# Fitting a minibinder to a Halolactibacillus acetyltransferase

The surface in question lies on an acetyltransferase from Halolactibacillus, where helices, strand residues and loops bring hydrophobic, polar and charged side chains together. The binder was a 63-residue miniprotein.

Target sequence: MERLKLVLPTPEYKAACLDYRKEFEQFNEVMHGTAGLSHVESFEAWLKDIQNSYLEEELTDDRVPATTYLAVTVDTHHLIGMVNIRHRLNDVLKTSGGHIGYSVRASERQRGYATEMLGLALKKCQSLHIPRVLVTCDQDNIASAKTIKNNHGQLDQAFMHEGTMIEHYWIDLTEEA

Starting binder: MSEEIARKISEILGLAFDGEGKEAYDRLLELYRRLKPSLTPEEKAAFFMALMYINENYKIPPR

Predicted starting complex, target first:
């Protein structure tokens, strides 16, 4: 029985998203998988940008198409985490970002949610026809590595990137698990 | 949002509900491209929500 569902952001989640960001700021932590929520001038600007990110023709520069989800509890719609799925990789994403970025708020960690969220994100990757999914984490981030391995990630190699060793894990979706 | 645009989106989504998900996606995208210069932000969001809905529920990948 799944405890979480992935939903598209809507205006009704504004307060929850801003509270989520505040929690990361309170702990001086980086929000991964939020499509730039940390740097937007307003929630409305963020919402417009992530909606436009769905279609490549709406993008500029090196940006790739992406879909952003909120991970909420099925019973109470409590915001647990966020997921950003890039439909394809560019050079930067091949090195450090991968197909899937995600985060779980500090108050909800150590409850298995990250593993569940990544599993749900992989189902979305199947709908997006992404045959092999790259997920990365810093080498010293044992929790992220465990989350990826619990979702059948296979360590490929590690690269030095801007002073940090980054591990690359591949998850093959071309065959049914 | 324009009543006409809302009606057109709803009609096309009906095709997806009737099993024509690929046709619905293609029609929505074509309509969006044709109307894009005159769409309000609200109308543009409605198109994206409809396209995303079809992608997820009928496994029609974004172009």
């Amino acid at each position: 029985m799944e405890r979480l569902k992935l939903v598209l952001p809507t205006p009704e989640y504004k307060a929850a998203c801003l509270d989520y960001r505040k929690e990361f700021e309170q702990f001086n932590e980086v929000m991964h998988g939020t499509a730039g929520l940390s740097h937007v001038e307003s929630f409305e600007a963020w919402l417009k940008d992530i909606q436009n990110s769905y279609l490549e023709e709406e993008l500029t520069d090196d940006r790739v198409p992406a879909t952003t989800y909120l991970a909420v509890t099925v019973d109470t719609h409590h915001l647990i985490g966020m997921v950003n799925i890039r439909h394809r990789l560019n050079d930067v994403l091949k090195t450090s970002g991968g197909h899937i970025g995600y985060s779980v708020r500090a108050s909800e960690r150590q409850r298995g949610y990250a593993t569940e969220m990544l599993g749900l994100a992989l189902k979305k990757c199947q709908s997006l026809h992404i045959p092999r999914v790259l997920v990365t984490c810093d080498q010293d981030n044992i929790a992220s590595a465990k989350t990826i391995k619990n979702n059948h990630g296979q360590l490929d190699q590690a690269f030095m990137h801007e002073g940090t060793m980054i591990e690359h894990y591949w998850i093959d979706l071309t065959e049914e698990a | 949002m324009s009543e006409e645009i809302a009606r057109k989106i709803s009609e096309i989504l009906g095709l997806a509900f009737d099993g024509e998900g690929k046709e619905a996606y293609d029609r929505l995208l074509e309509l969006y491209r044709r109307l894009k210069p005159s769409l309000t932000p609200e109308e543009k969001a409605a198109f994206f929500m409809a396209l995303m809905y079809i992608n997820e529920n009928y496994k029609i990948p974004p172009r």

All structures and binding changes here came from computation, and none was observed in an experiment. The starting binder could not be placed reliably on the target. A script chose the swaps, building each candidate on the current lead.

## 1. Phe17→Lys

Following Phe17→Lys, the binder was predicted to hold the target more tightly, and it became the current lead. A credible pose emerged, yet the new lysine, in the binder's first helix, made no lasting target contact. Any benefit was probably indirect.

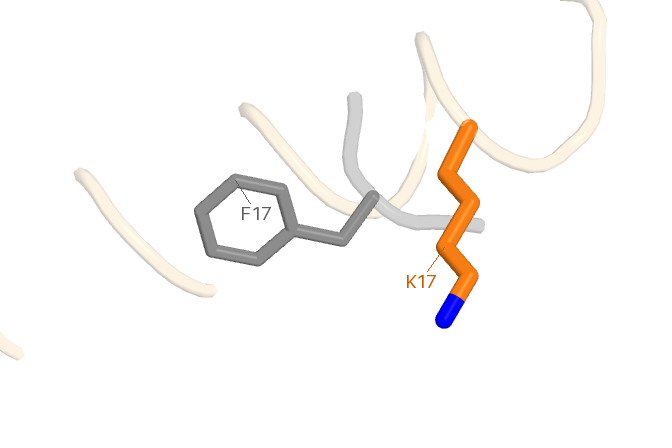
Phe17→Lys, with the old side chain in gray and the new in orange; target residues, blue in these close-ups, are too distant to appear. Throughout, dashed lines are the polar contacts of just the one model drawn; a bond that most other predictions lack is treated as absent in the text.

## 2. Lys59→Phe

The predicted effect of Lys59→Phe was weaker binding. In the binder's tail loop, Lys59 had rested against target Ser127 and hydrogen-bonded through its backbone to target His129. With phenylalanine the pose became uncertain, perhaps because a rigid ring crowded that approach.

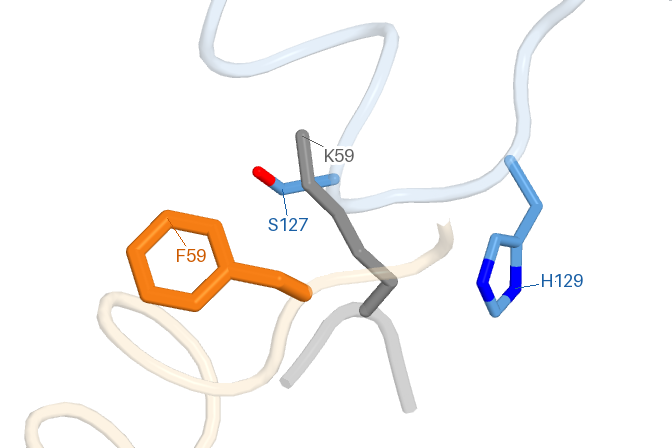
Lys59→Phe beside target Ser127 and His129.

## 3. Phe48→Lys

Carrying Phe48→Lys, the design was predicted to be a weaker binder than the lead. From the binder's third helix, Phe48 had covered target Gln51, Tyr54 and Leu55. Lysine left no dependable pose, suggesting that this largely hydrophobic patch tolerates charge poorly.

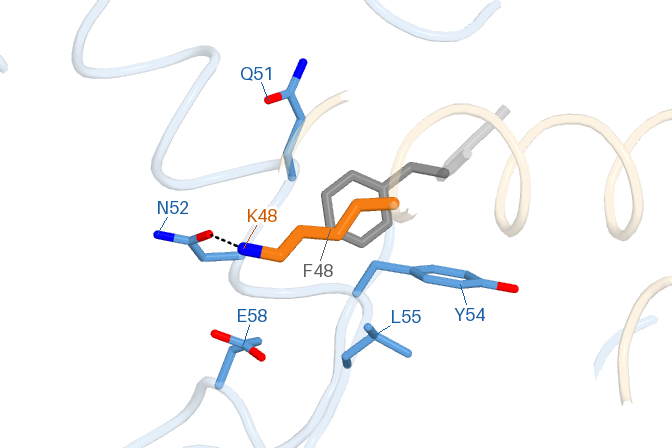
Phe48→Lys near target Gln51, Tyr54 and Leu55.

## 4. Pro62→Thr

Next came Pro62→Thr, which hurt predicted binding. The binder's tail proline had nestled among target Tyr54, His87 and Leu128, and the threonine variant could not be placed with confidence. Proline may have supplied both a nonpolar surface and useful stiffness.

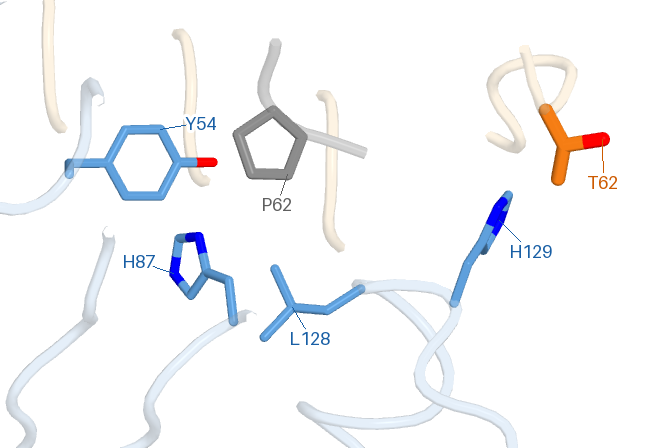
Pro62→Thr, overlaid on the earlier pose, with target Tyr54, His87, Leu128 and His129.

## 5. Tyr25→Arg

Tyr25→Arg appeared highly detrimental to modelled binding. Tyr25, in the binder's second helix, had only grazed target Tyr54 and Leu55, yet arginine left the pose unresolved. Such light contact hardly explains the loss, though charge beside these hydrophobic residues may have contributed.

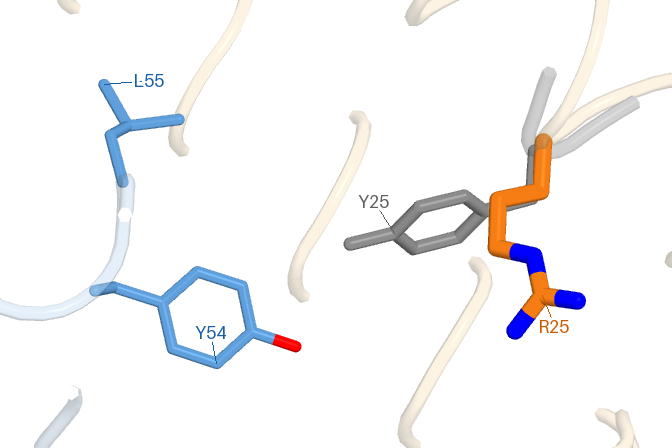
Tyr25→Arg near target Tyr54 and Leu55.

## 6. Phe48→Tyr

After Phe48→Tyr, the binder was expected to bind about as tightly as the lead, which stayed in place. The ring kept target Gln51 and Tyr54 but exchanged Leu55 for Leu8. Elsewhere, binder Arg33 and Met49 gained contacts while binder Leu29 and Asn55 lost some, a trade that seemingly evened out.

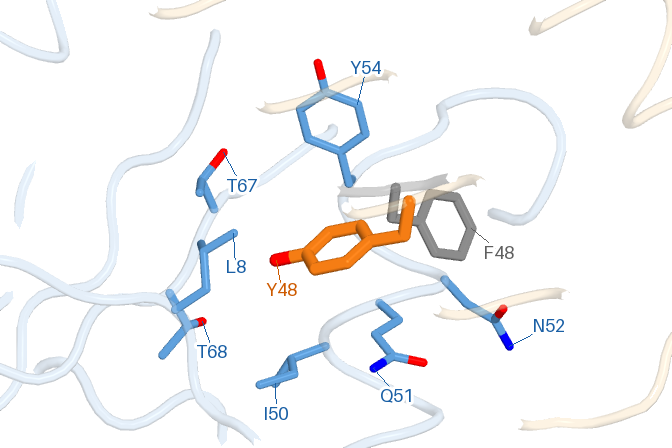
Phe48→Tyr among target Leu8, Gln51 and Tyr54.

## 7. Met52→Ala and Lys59→Gly

The computed result of Met52→Ala with Lys59→Gly was stronger binding, and both were carried forward. In the binder's third helix, Met52 had touched target Leu8, Tyr54 and Thr67; alanine kept only Tyr54, while binder Met49 picked up Leu8. Glycine gave up target Ser127 but retained the backbone bond to His129. Smaller residues may have eased the fit, though neither swap was tested alone.

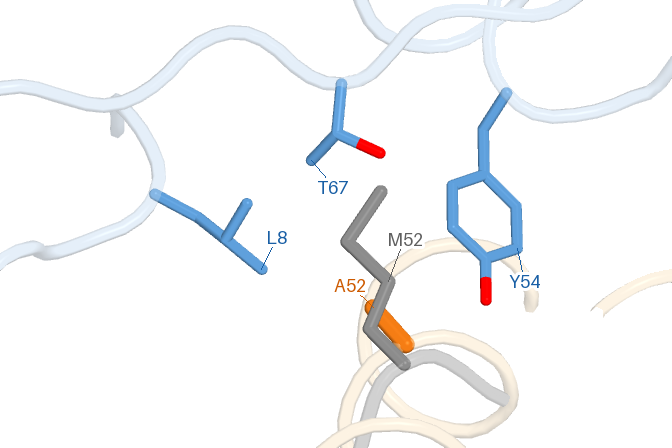
Met52→Ala facing target Leu8, Tyr54 and Thr67.

## 8. Leu29→Met and Pro61→Thr

With Leu29→Met and Pro61→Thr, the design was modelled as a much weaker binder. Leu29, in the binder's second helix, had brushed target Leu55 and Glu57, and the tail's Pro61 had leaned on target His129. No trustworthy pose remained. A looser tail is one possible cause, but either swap could have been responsible.

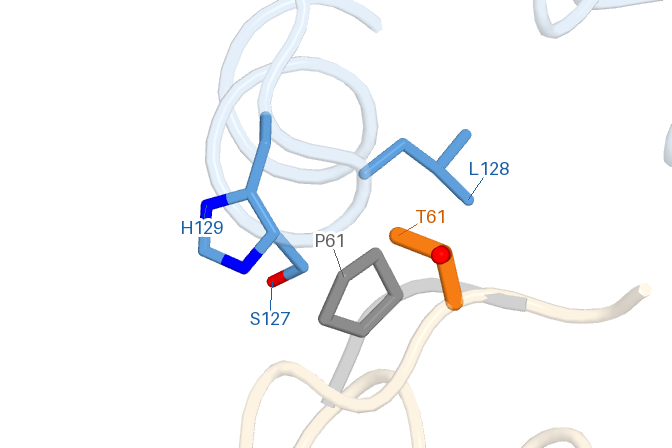
Pro61→Thr beside target Ser127, Leu128 and His129.

## 9. Asn55→Arg

Then came Asn55→Arg, which badly hurt predicted binding. From the binder's third helix, Asn55 had sat against target Ser127 and hydrogen-bonded to its backbone. Arginine left the placement uncertain, perhaps because its longer side chain could not be accommodated with these neighbors.

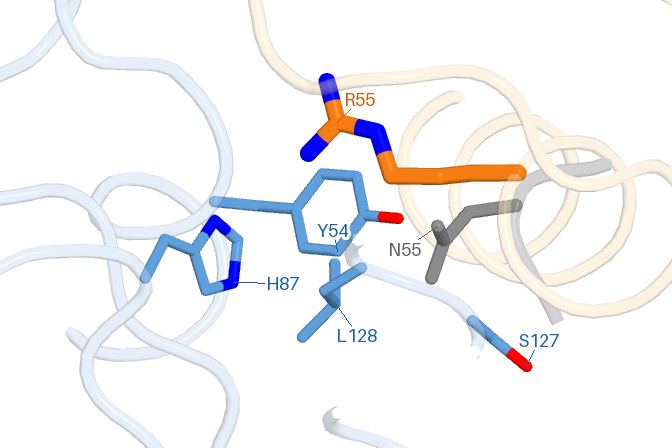
Asn55→Arg among target Tyr54, His87, Ser127 and Leu128.

## 10. Phe48→Leu, Asn55→Arg and Asn57→Gln

Together, Phe48→Leu, Asn55→Arg and Asn57→Gln appeared beneficial to modelled binding, giving a new lead. Binder Leu48 touched target Gln51 and Leu55, where phenylalanine had touched Leu8, Gln51 and Tyr54. Binder Arg55 left target Ser127, hydrogen-bonded to the Tyr54 backbone and His87, and lay against Leu128. Binder position 57 had no stable contact before or after.

Binder Lys44 also gained a salt bridge to target Glu58, while binder Pro62 left target Tyr54, His87 and Leu128. Arginine had fared badly alone, so its value evidently depended on context. The smaller leucine may have let the interface shift to receive it.

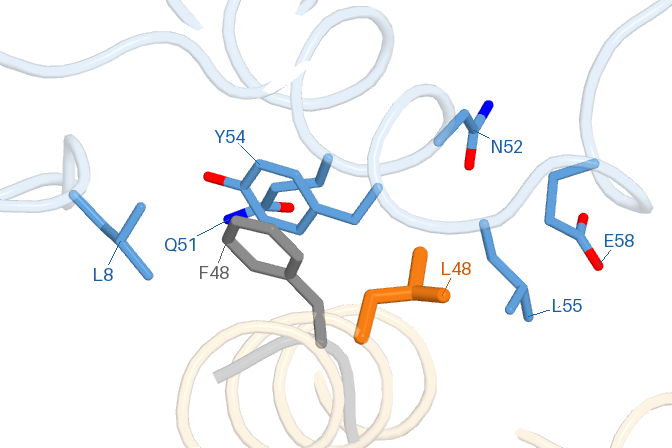
Phe48→Leu near target Leu8, Gln51, Tyr54 and Leu55.

## 11. Gly21→Pro

Following Gly21→Pro, the binder was predicted to bind far more tightly, and it took over as lead. Neither residue held a target contact, but proline may have stiffened this early part of the binder's second helix. Further away, binder Met49 gained target Thr10, and binder Glu56 shifted its packing from target Tyr69 to Thr67.

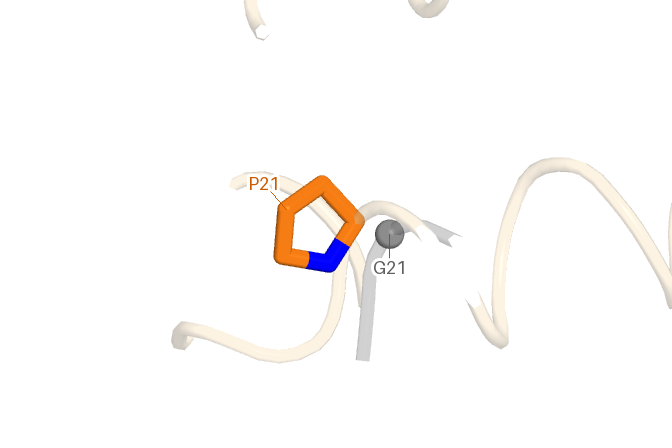
Gly21→Pro, with no target residue near enough to draw.

## 12. Tyr32→Trp, Arg33→Glu and Gln57→Asp

The expected effect of Tyr32→Trp, Arg33→Glu and Gln57→Asp was weaker binding. In the binder's second helix, Trp32 still met target Leu55 and Glu58 but lacked tyrosine's hydrogen bond to Glu58. Binder Glu33 lost arginine's salt bridge to target Glu57, putting like charges in the same neighborhood. Binder Asp57 turned a glancing contact with target Lys124 into a salt bridge, apparently too little to compensate.

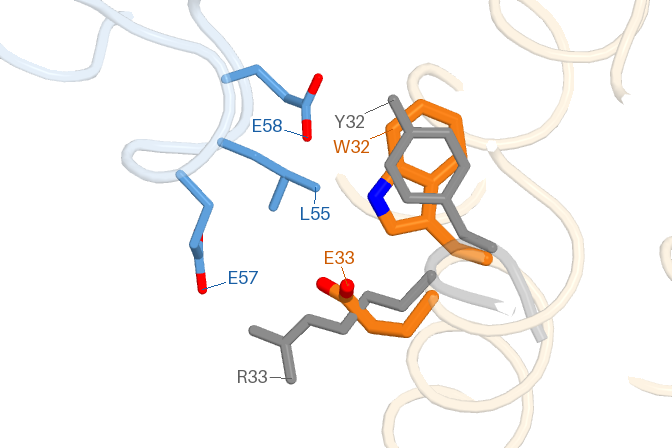
Tyr32→Trp and Arg33→Glu opposite target Leu55, Glu57 and Glu58.

## 13. Arg33→His, Ala45→Thr and Met49→Asn

Carrying Arg33→His, Ala45→Thr and Met49→Asn, the design was predicted to be a far weaker binder. Binder His33 replaced the salt bridge to target Glu57 with a hydrogen bond. In the binder's third helix, Thr45 and Asn49 both hydrogen-bonded to target Gln51, but methionine's packing against Thr10 and Gln51 disappeared. Polar groups must shed water to pair up, so the new bonds may have repaid little.

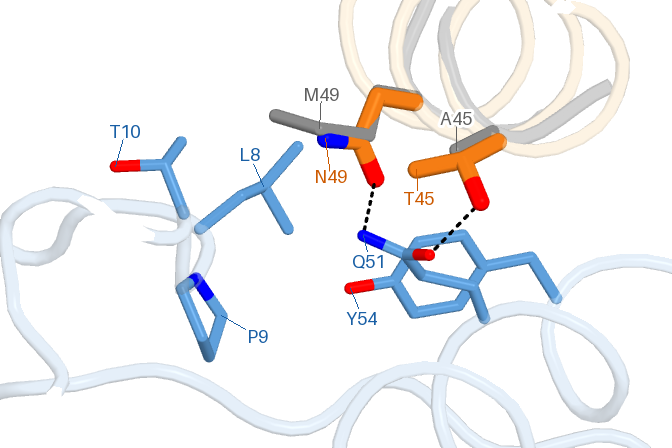
Met49→Asn and Ala45→Thr near target Thr10 and Gln51.

## 14. Leu51→Thr

Leu51→Thr came next, and it sharply hurt predicted binding. The binder's leucine had only skimmed target Leu55, and threonine actually made fuller contact, although binder Arg33 lost its packing against target Glu57. These contacts do little to explain the drop. Threonine, a poorer helix former, may have unsettled the binder's third helix.

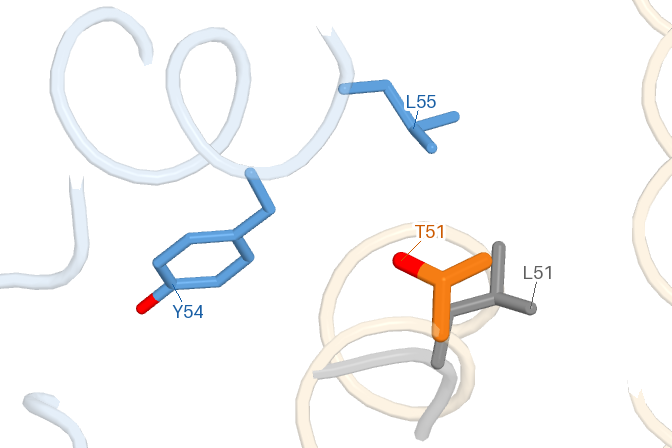
Leu51→Thr beside target Tyr54 and Leu55.

## 15. Leu48→Met, Met49→Leu and Pro62→Asn

The trio Leu48→Met, Met49→Leu and Pro62→Asn appeared very detrimental to modelled binding. Binder Met48 kept target Gln51 and Leu55, but binder Leu49 left target Thr10 and Gln51 for Leu8. Binder Asn62 traded proline's contact with target His129 for a hydrogen bond to His87. Binder Glu56 also moved from target Thr67 and Leu128 toward Tyr69 and Lys124, so the cost may have been spread across the interface.

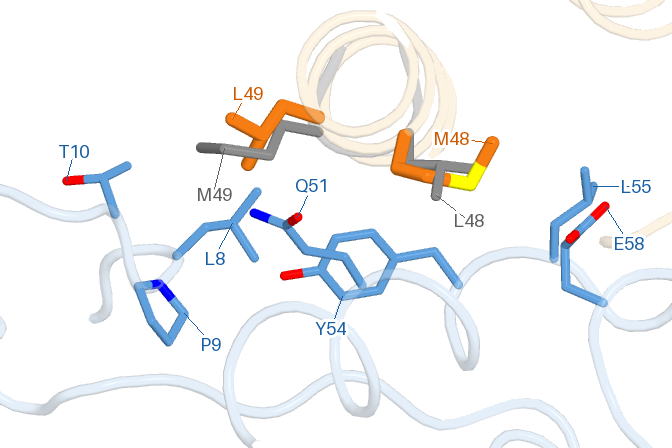
Met49→Leu and Leu48→Met with target Leu8, Thr10, Gln51 and Leu55.

## 16. Tyr25→Met, Glu56→Asn and Pro61→Met

After Tyr25→Met, Glu56→Asn and Pro61→Met, the binder was expected to bind less tightly. Binder Glu56 had hydrogen-bonded to target Thr67 and Tyr69, touched Leu128, and bonded through its backbone to Ser127. The shorter asparagine reached only target Tyr69 and Lys124. Binder Met25 lost a faint contact with target Leu55, and binder Met61 moved from His129 to Leu128 on the target. Losing glutamate's network is a plausible cause, though it was not isolated.

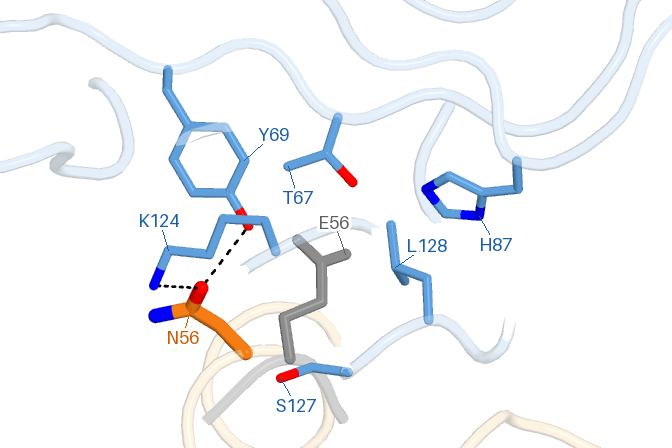
Glu56→Asn among target Thr67, Tyr69, Lys124, Ser127 and Leu128.

## 17. Arg55→Leu

The predicted effect of Arg55→Leu was much weaker binding. The binder's arginine had bonded to the backbone of target Tyr54 and lain along Leu128, whereas leucine just grazed Ser127. Binder Glu56 lost target Thr67 while gaining Lys124, and binder Met49 lost target Thr10. In this setting, arginine's reach and hydrogen-bonding tip seemed to keep its neighbors in place too.

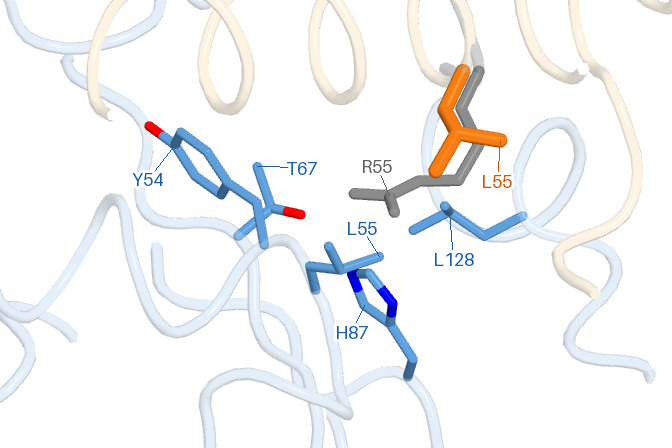
Arg55→Leu near target Tyr54, Thr67 and Leu128.

## What this target wants

Candidate 11 was the best overall, with a confidently modelled interface and predicted binding far stronger than the start. It carried Phe17→Lys, Gly21→Pro, Phe48→Leu, Met52→Ala, Asn55→Arg, Asn57→Gln and Lys59→Gly.

Final binder: MSEEIARKISEILGLAKDGEPKEAYDRLLELYRRLKPSLTPEEKAAFLMALAYIREQYGIPPR

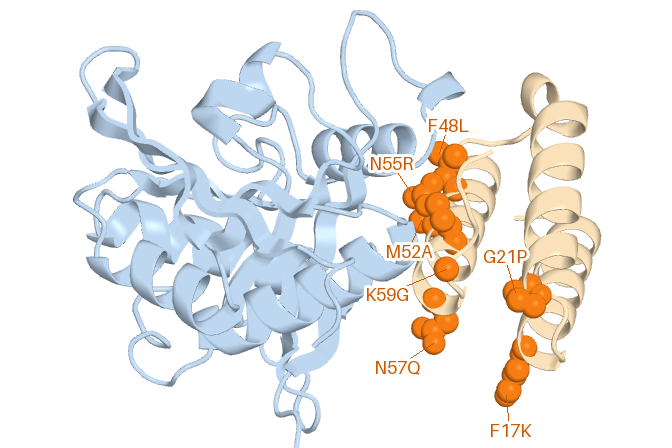
The final complex, with the target pale blue, the binder pale orange and the changed side chains as orange spheres.

The predictions favor a nonpolar center, with binder Leu29, Leu48, Met49 and a small Ala52 covering target Thr10, Gln51, Tyr54 and Leu55. Beside it, the target's acidic Glu57 and Glu58 suit positive charges at binder Arg33, Lys36 and Lys44, plus a hydrogen bond from binder Tyr32.

On the other flank, they favor long polar side chains. Binder Glu56 reaches target Thr67 and Tyr69, and binder Arg55 reaches the target's Tyr54 backbone, although arginine suited only the design with accompanying swaps. In the tail, binder Gly59 and Pro62 meet target His129. Away from the interface, binder Lys17 and Pro21 are both favored.

In the binder, the predictions argue against arginine at 25, lysine at 48, threonine at 51, leucine at 55, phenylalanine at 59 and threonine at 62. Replacing binder Arg33, Met49, Glu56 or Pro61 also looks risky, though those swaps were only tried in combination.